# An antibody Fv against a Marinilactibacillus GRAM domain

A histidine on a strand of the target, a GRAM domain-containing protein from Marinilactibacillus, lay within reach of both antibody chains. Around it were exposed hydrophobic side chains, arginines and glutamates. Nothing was measured experimentally; all structures and binding effects were computational predictions.

Target sequence: MKNKQSALILPPDEKVILEKRANFKYKWYNYIGGKVVLTNKALYFKSHKLNLKKDTTRIVLENIHVLRKGNSLKVIPNRMIVGDREGNEYTFVVTNRNEFYNAVEEQLK

Starting Fv: VH: QVQLVQSGAEVKKPGASVKVSCKASGYTFTNHNIHWVRQAPGQGLEWIGYISPKTGEPYYNQKFKNRVTMTRDTSTSTAYMELSRLRSEDTAVYYCARFERMKVDNILVMAIWGQGTTLTVSS VL: DIQMTQSPSSLSASVGDRVTITCKASQSADFLGFNLLNWYQQKPGKAPKLLIYAASNLQSGVPSRFSGSGSGTDFTLTISPVQAEDFATYYCQQNYKGDYTFGAGTKLELK

A model of the two together, with the target as the first chain:
Amino acid sequence: MKNKQSALILPPDEKVILEKRANFKYKWYNYIGGKVVLTNKALYFKSHKLNLKKDTTRIVLENIHVLRKGNSLKVIPNRMIVGDREGNEYTFVVTNRNEFYNAVEEQLK
Amino acid sequence: QVQLVQSGAEVKKPGASVKVSCKASGYTFTNHNIHWVRQAPGQGLEWIGYISPKTGEPYYNQKFKNRVTMTRDTSTSTAYMELSRLRSEDTAVYYCARFERMKVDNILVMAIWGQGTTLTVSS
Amino acid sequence: DIQMTQSPSSLSASVGDRVTITCKASQSADFLGFNLLNWYQQKPGKAPKLLIYAASNLQSGVPSRFSGSGSGTDFTLTISPVQAEDFATYYCQQNYKGDYTFGAGTKLELK
């Protein structure tokens, strides 16, 4: 992943654990390219797309209500699906999905 | 092991306030919300609200919104629920509870309960 | 605002019986392919104990005579066969969109 600190600004005391390139779906029809970043406190998506009004999404780990694996086209094991306590659904399409999923799962312990 | 231990029984008069404590142990206190649930004698369970120990932000059931205050002290890993303007109908056992993550897709479920705090409100 | 309607409010059974308790939610409990409805057992003077989560998943350490089913708004807890230690009050609870409403309870009594 790019080591570009200007792409995502974190609060003090928040540390990056893992980041990967991803496609992100927050609404049914809006897939956006960018990076998914796991910290010790939250899951972030930072869009690569310039001039996007809201280019960063933050999901506090304690608000993750469901974390599950999914497949593209029934067979490609590349989706990580996150549901928060408010009923929002977030889908990340990530190569080597299991590595990222396991890292998130460890932080939820 | 994860444990929630509550303060002892309280007897109060109508119009007073009560503050119940819930001390957490066996996990990182700020990583999990603390919920409060009450049960009047012979009645069912009634959810009161929860607090985020990380931010201190509470979320209240609308029924209690004007009379309940939830707080926490991260240095002692303790959550508090204060109920004001007590009435006899507030006589109940008050539980704190925490969600546990289930193996099935890390679903959060209210599975960890304190032992309960009995509140009696009588003239 | 999700309301939970639980029935019956009480029932009597003998050891060995099959018992069915129902719970109806005012809105669907479906989220991401799960029905976020839980069942709890409570004995007098004790905190509730989780039996079933997400409609049909048995909690660790809970006997297989307990089972849950249902989807959307209609859910069922089944106890078969009833054992002496099963006389208690049972609550459903929806666990969706941060609204954690409990049903009013069903008391299972020895006949």

Antibody residues are labelled heavy or light, and numbering runs sequentially along each chain.

## Heavy CDR3 and neighbouring loops around target H65

Heavy D105M replaced a CDR3 aspartate that formed a salt bridge with target R68 and a backbone hydrogen bond with target L67. For this mutant, the interface was predicted to bind about as well as the start, which remained the running best. Methionine only grazed target L67, suggesting that the aspartate's contacts contributed little net benefit.

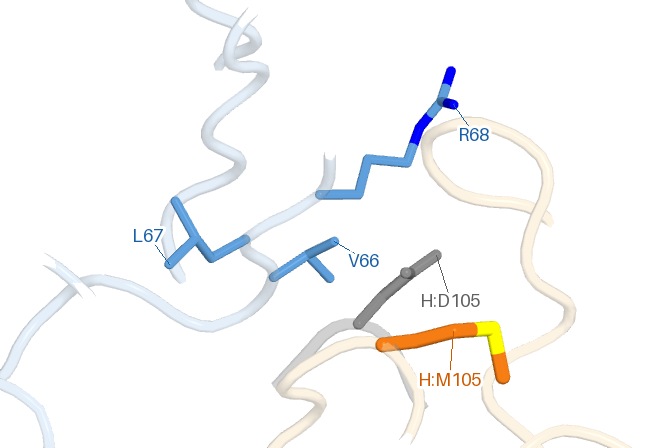
Heavy D105M is shown with the old side chain in gray, the new one in orange, and target V66, L67 and R68 in blue. Dashes in these pictures mark polar contacts in a single prediction; the discussion ignores those that don't recur across predictions.

Heavy N33F/light N95W changed a CDR1 asparagine that brushed target E62, N63 and R85, and a CDR3 asparagine hydrogen-bonded to target H65. Computed for the pair: far tighter binding, and a new running best. Heavy F33 rested against target E62 and R85, while light W95 covered target H65, R85 and G87. The added aromatic surface probably outweighed the lost hydrogen bonds, though neither mutation could be credited alone.

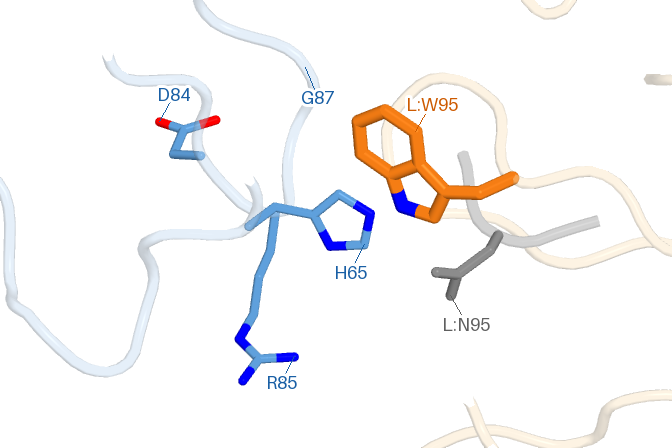
Light N95W is shown with target H65, D84, R85 and G87.

Heavy L108Y altered a CDR3 leucine that lay against target H65 and paired with its backbone. When it was introduced into the running best, predicted binding declined. Tyrosine still touched the histidine, but the backbone pairing vanished, as did hydrogen bonds from heavy R101 and D105. The larger ring may have displaced the loop.

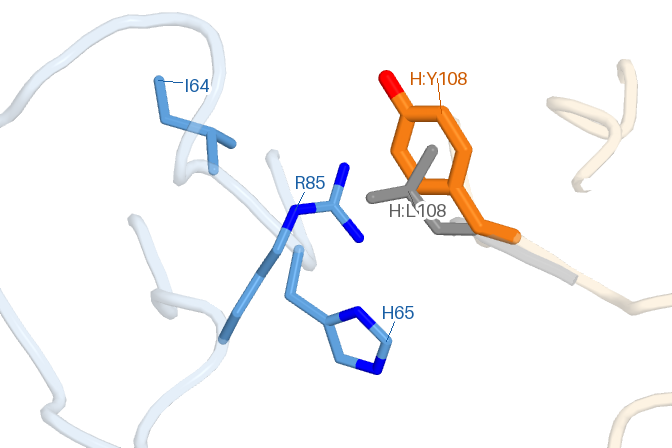
Heavy L108Y is shown with target I64, H65 and R85.

Heavy N106E changed a CDR3 asparagine that hydrogen-bonded to target Y101 and E105 while nestling against target L67 and L108. The modelled result was a large loss relative to the running best. Glutamate occupied the same spot without those hydrogen bonds and brought its negative charge close to target E105, where repulsion probably added to the cost.

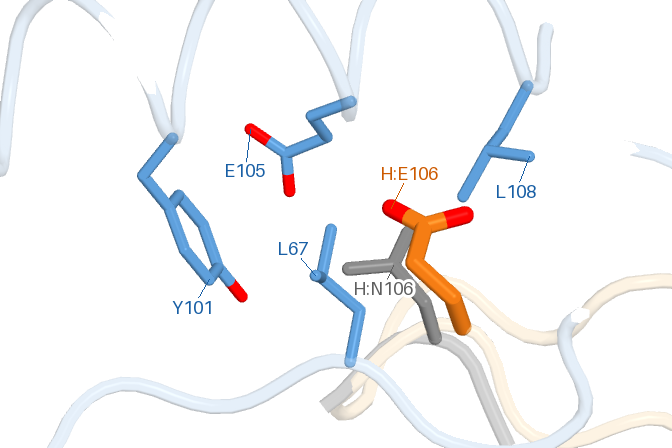
Heavy N106E is shown with target L67, Y101, E105 and L108.

## Light CDR1 on the target's strands

Light F31L shrank a side chain lying across target V66, G83, G87 and E89. This mutant was predicted to bind better and became the running best. Leucine kept those contacts and added target H65, while light L32 and heavy I107 gained packing nearby. A smaller hydrophobic group may have let the loops settle closer.

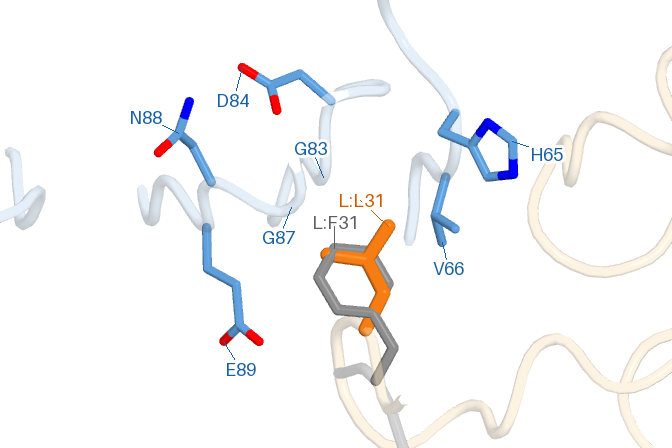
Light F31L is shown with target H65, V66, G83, G87 and E89.

## The CDR3 loops between target E105 and R85

Heavy N106I removed the amide bonded to target Y101 and E105. Computed for this mutant: far weaker binding. Isoleucine packed against target L67, E105 and L108 and took over the backbone bond to target L67 from heavy D105. Nonpolar packing apparently could not replace the amide's hydrogen bonds.

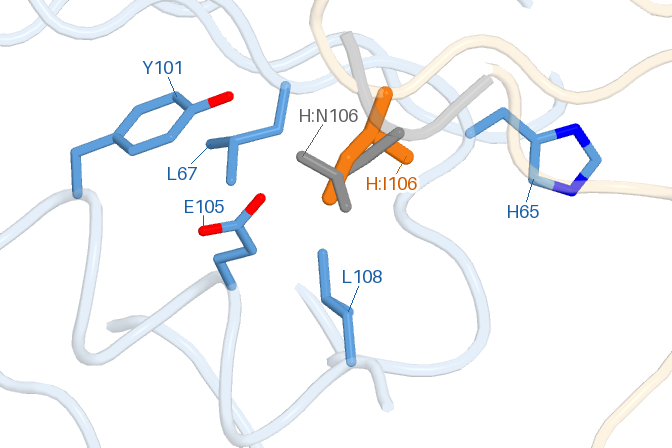
Heavy N106I is shown with target H65, L67, Y101, E105 and L108.

Heavy F99E replaced a CDR3 phenylalanine that by then only skimmed target H65. With it introduced, predicted binding improved, and the mutation was carried forward. Glutamate formed a salt bridge with target R85, and heavy N106 gained a hydrogen bond to the target L67 backbone. Pairing the arginine probably explained the gain, despite some lost packing in light CDR1.

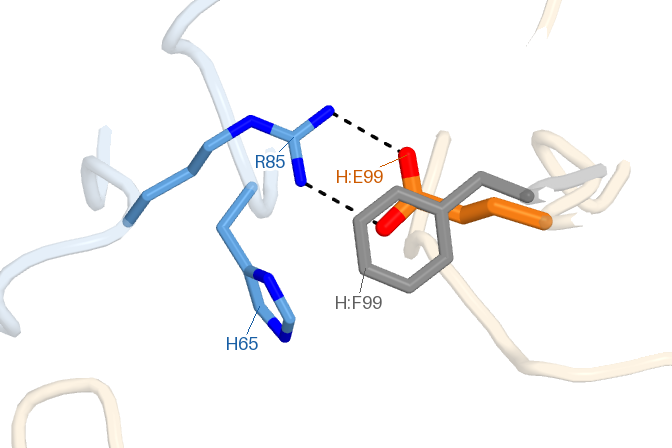
Heavy F99E is shown with target H65 and R85.

Heavy L108Y/light W95T changed both the leucine paired with target H65 and the tryptophan spanning target H65, R85 and G87. The predicted result was a large loss relative to the running best. Tyrosine found contacts with target I64 and R85 but lost the backbone pairing, and threonine scarcely reached target H65. Losing the indole plausibly compounded the tyrosine's cost, although light W95T was not examined alone.

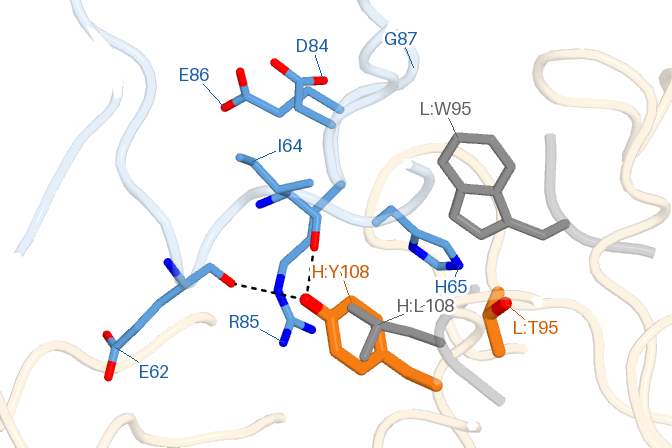
Heavy L108Y/light W95T is shown with target I64, H65, R85 and G87.

Heavy N106F put a ring in place of the asparagine, now hydrogen-bonded to target L67, Y101 and E105. This mutant's interface was predicted to bind worse. Phenylalanine preserved the packing but none of those bonds, again pointing to a need for a polar group.

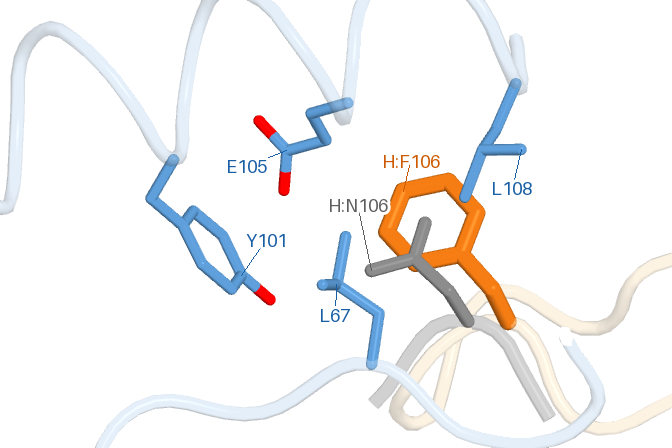
Heavy N106F is shown with target L67, Y101, E105 and L108.

## Light-chain loops beside target R68 and E86

Light G33W added bulk to a CDR1 glycine whose backbone hydrogen-bonded to target R68. Computed for this mutant: essentially unaltered binding, so glycine stayed. Tryptophan kept the bond and reached target R79, I81 and E89. The contacts did not explain why this extra packing brought no gain.

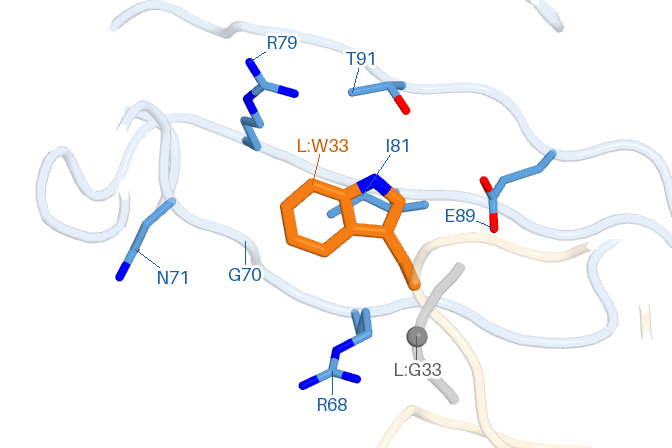
Light G33W is shown with target R68, R79, I81 and E89.

Light K97R exchanged a CDR3 lysine in glancing contact with target R85, E86 and G87. When it was introduced, predicted binding held steady, and lysine was retained. Arginine made equally faint contacts, so the shape of this positive side chain probably mattered little.

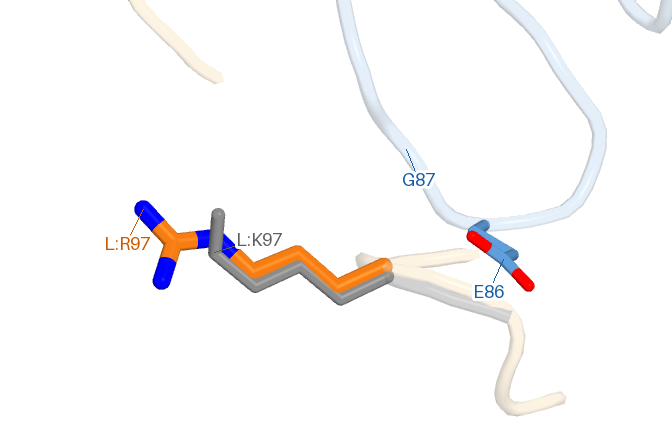
Light K97R is shown with target E86 and G87.

Light G33R placed a positive charge at the glycine bonded to target R68. The modelled result was approximate parity, leaving the running best unchanged. Arginine found no lasting partner on the target, which suggested that the backbone bond was dispensable.

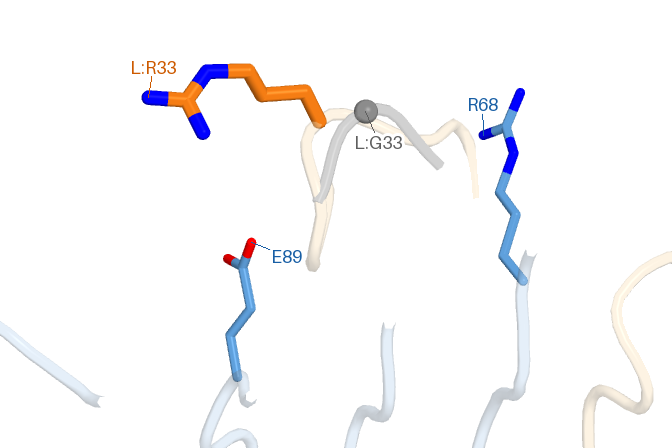
Light G33R is shown with target R68 and E89.

Light G33N gave the same glycine, next to target R68, a small amide. This mutant was predicted to bind much as before and was not kept. Asparagine only brushed target R68, and neighbouring contacts shifted. The position appeared to tolerate very different side chains.

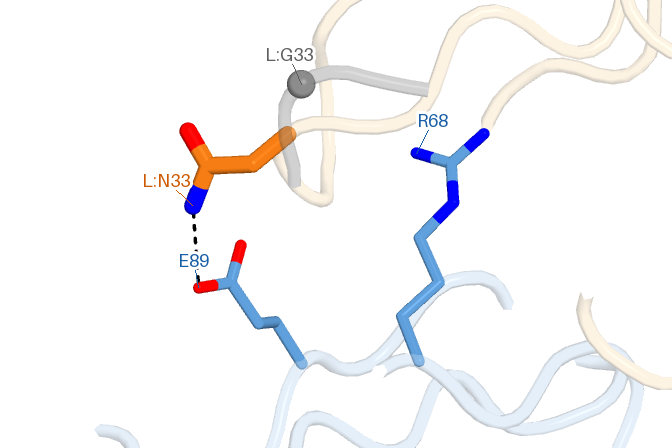
Light G33N is shown with target R68 and E89.

## Heavy CDR3 against the target helix

Heavy N106G deleted the side chain seated among target L67, Y101, E105 and L108. With this mutation in the running best, predicted binding declined. Glycine barely reached target H65, heavy L108 lost its backbone pairing, and heavy R101 came close to the similarly charged target R85. The asparagine probably helped position the whole loop.

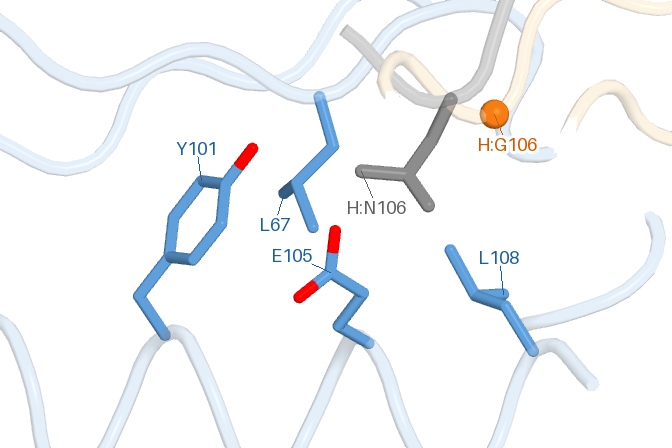
Heavy N106G is shown with target L67, Y101, E105 and L108.

## Around the charges of target R68, E62 and R85

Light F34E replaced a CDR1 ring resting on target V66 and R68. Computed for this mutant: little change in binding, so phenylalanine stayed. Glutamate made no persistent contact, even with the arginine, implying that the ring's packing had contributed little.

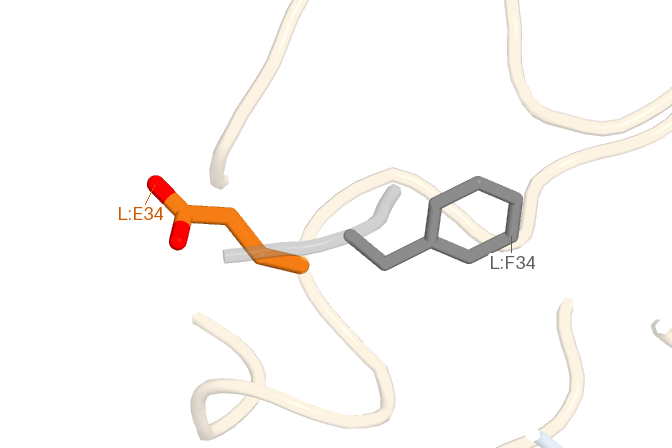
Light F34E is shown with the old binder laid onto the new pose and no target residue close enough to draw.

Heavy S52Y enlarged a CDR2 serine hydrogen-bonded to target E62. The predicted result was parity with the running best, which kept its serine. Tyrosine both bonded to and packed against target E62, but heavy F33 lost its packing there, so the effects may have cancelled.

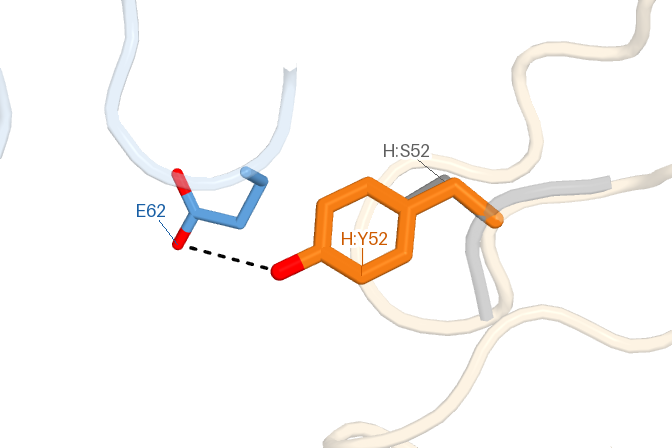
Heavy S52Y is shown with target E62.

Heavy E99R reversed the charge paired with target R85. This mutant was predicted to bind worse. Arginine hydrogen-bonded to the target E62 backbone, but the salt bridge disappeared, along with the contact of heavy F33 with target R85 and the backbone pairing of heavy L108. This supported charge complementarity as the reason glutamate had outperformed phenylalanine.

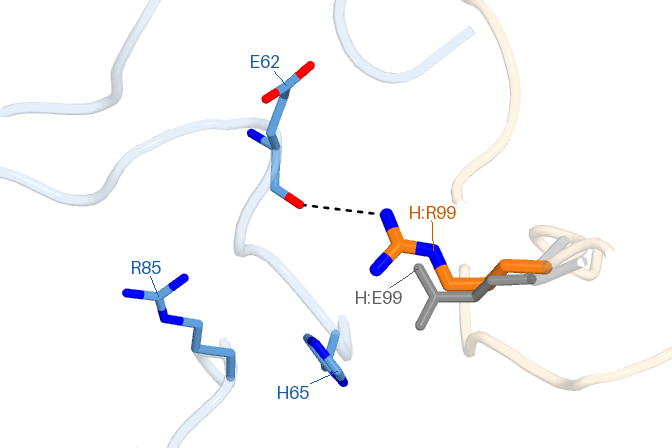
Heavy E99R is shown with target E62, H65 and R85.

## The whole interface

The best design combined heavy N33F/F99E with light F31L/N95W. It was predicted to bind far better than the start, with a confidently modelled interface.

Final Fv: VH: QVQLVQSGAEVKKPGASVKVSCKASGYTFTNHFIHWVRQAPGQGLEWIGYISPKTGEPYYNQKFKNRVTMTRDTSTSTAYMELSRLRSEDTAVYYCAREERMKVDNILVMAIWGQGTTLTVSS VL: DIQMTQSPSSLSASVGDRVTITCKASQSADLLGFNLLNWYQQKPGKAPKLLIYAASNLQSGVPSRFSGSGSGTDFTLTISPVQAEDFATYYCQQWYKGDYTFGAGTKLELK

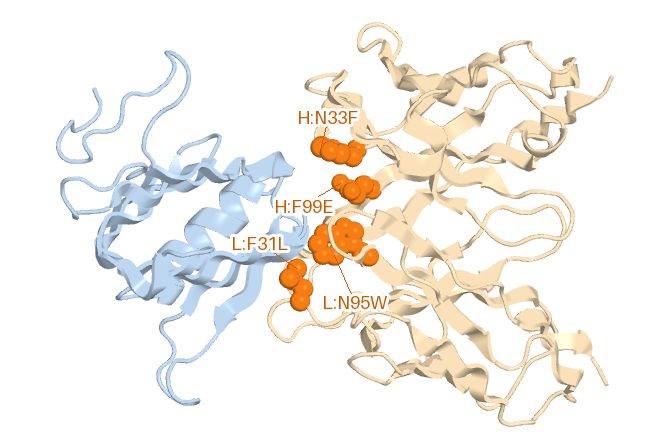
The final complex is shown with the target in pale blue, the binder in pale orange, and side chains differing from the start as orange spheres.

The predictions favored surrounding target R85 with an acid at heavy 99 and aromatic rings at heavy 33 and light 95, although those rings were introduced only together. They preferred leucine to phenylalanine at light 31, and leucine to tyrosine at heavy 108, where the backbone paired with target H65. At heavy 106 they favored asparagine, whose small neutral amide bonded to target Y101 and E105, over every replacement tried.

The mutations tried at heavy 52 and 105 and light 33, 34 and 97 made little predicted difference. The changes to avoid were a positive charge at heavy 99, a bulky ring at heavy 108, and an acid, a hydrophobic side chain or glycine at heavy 106.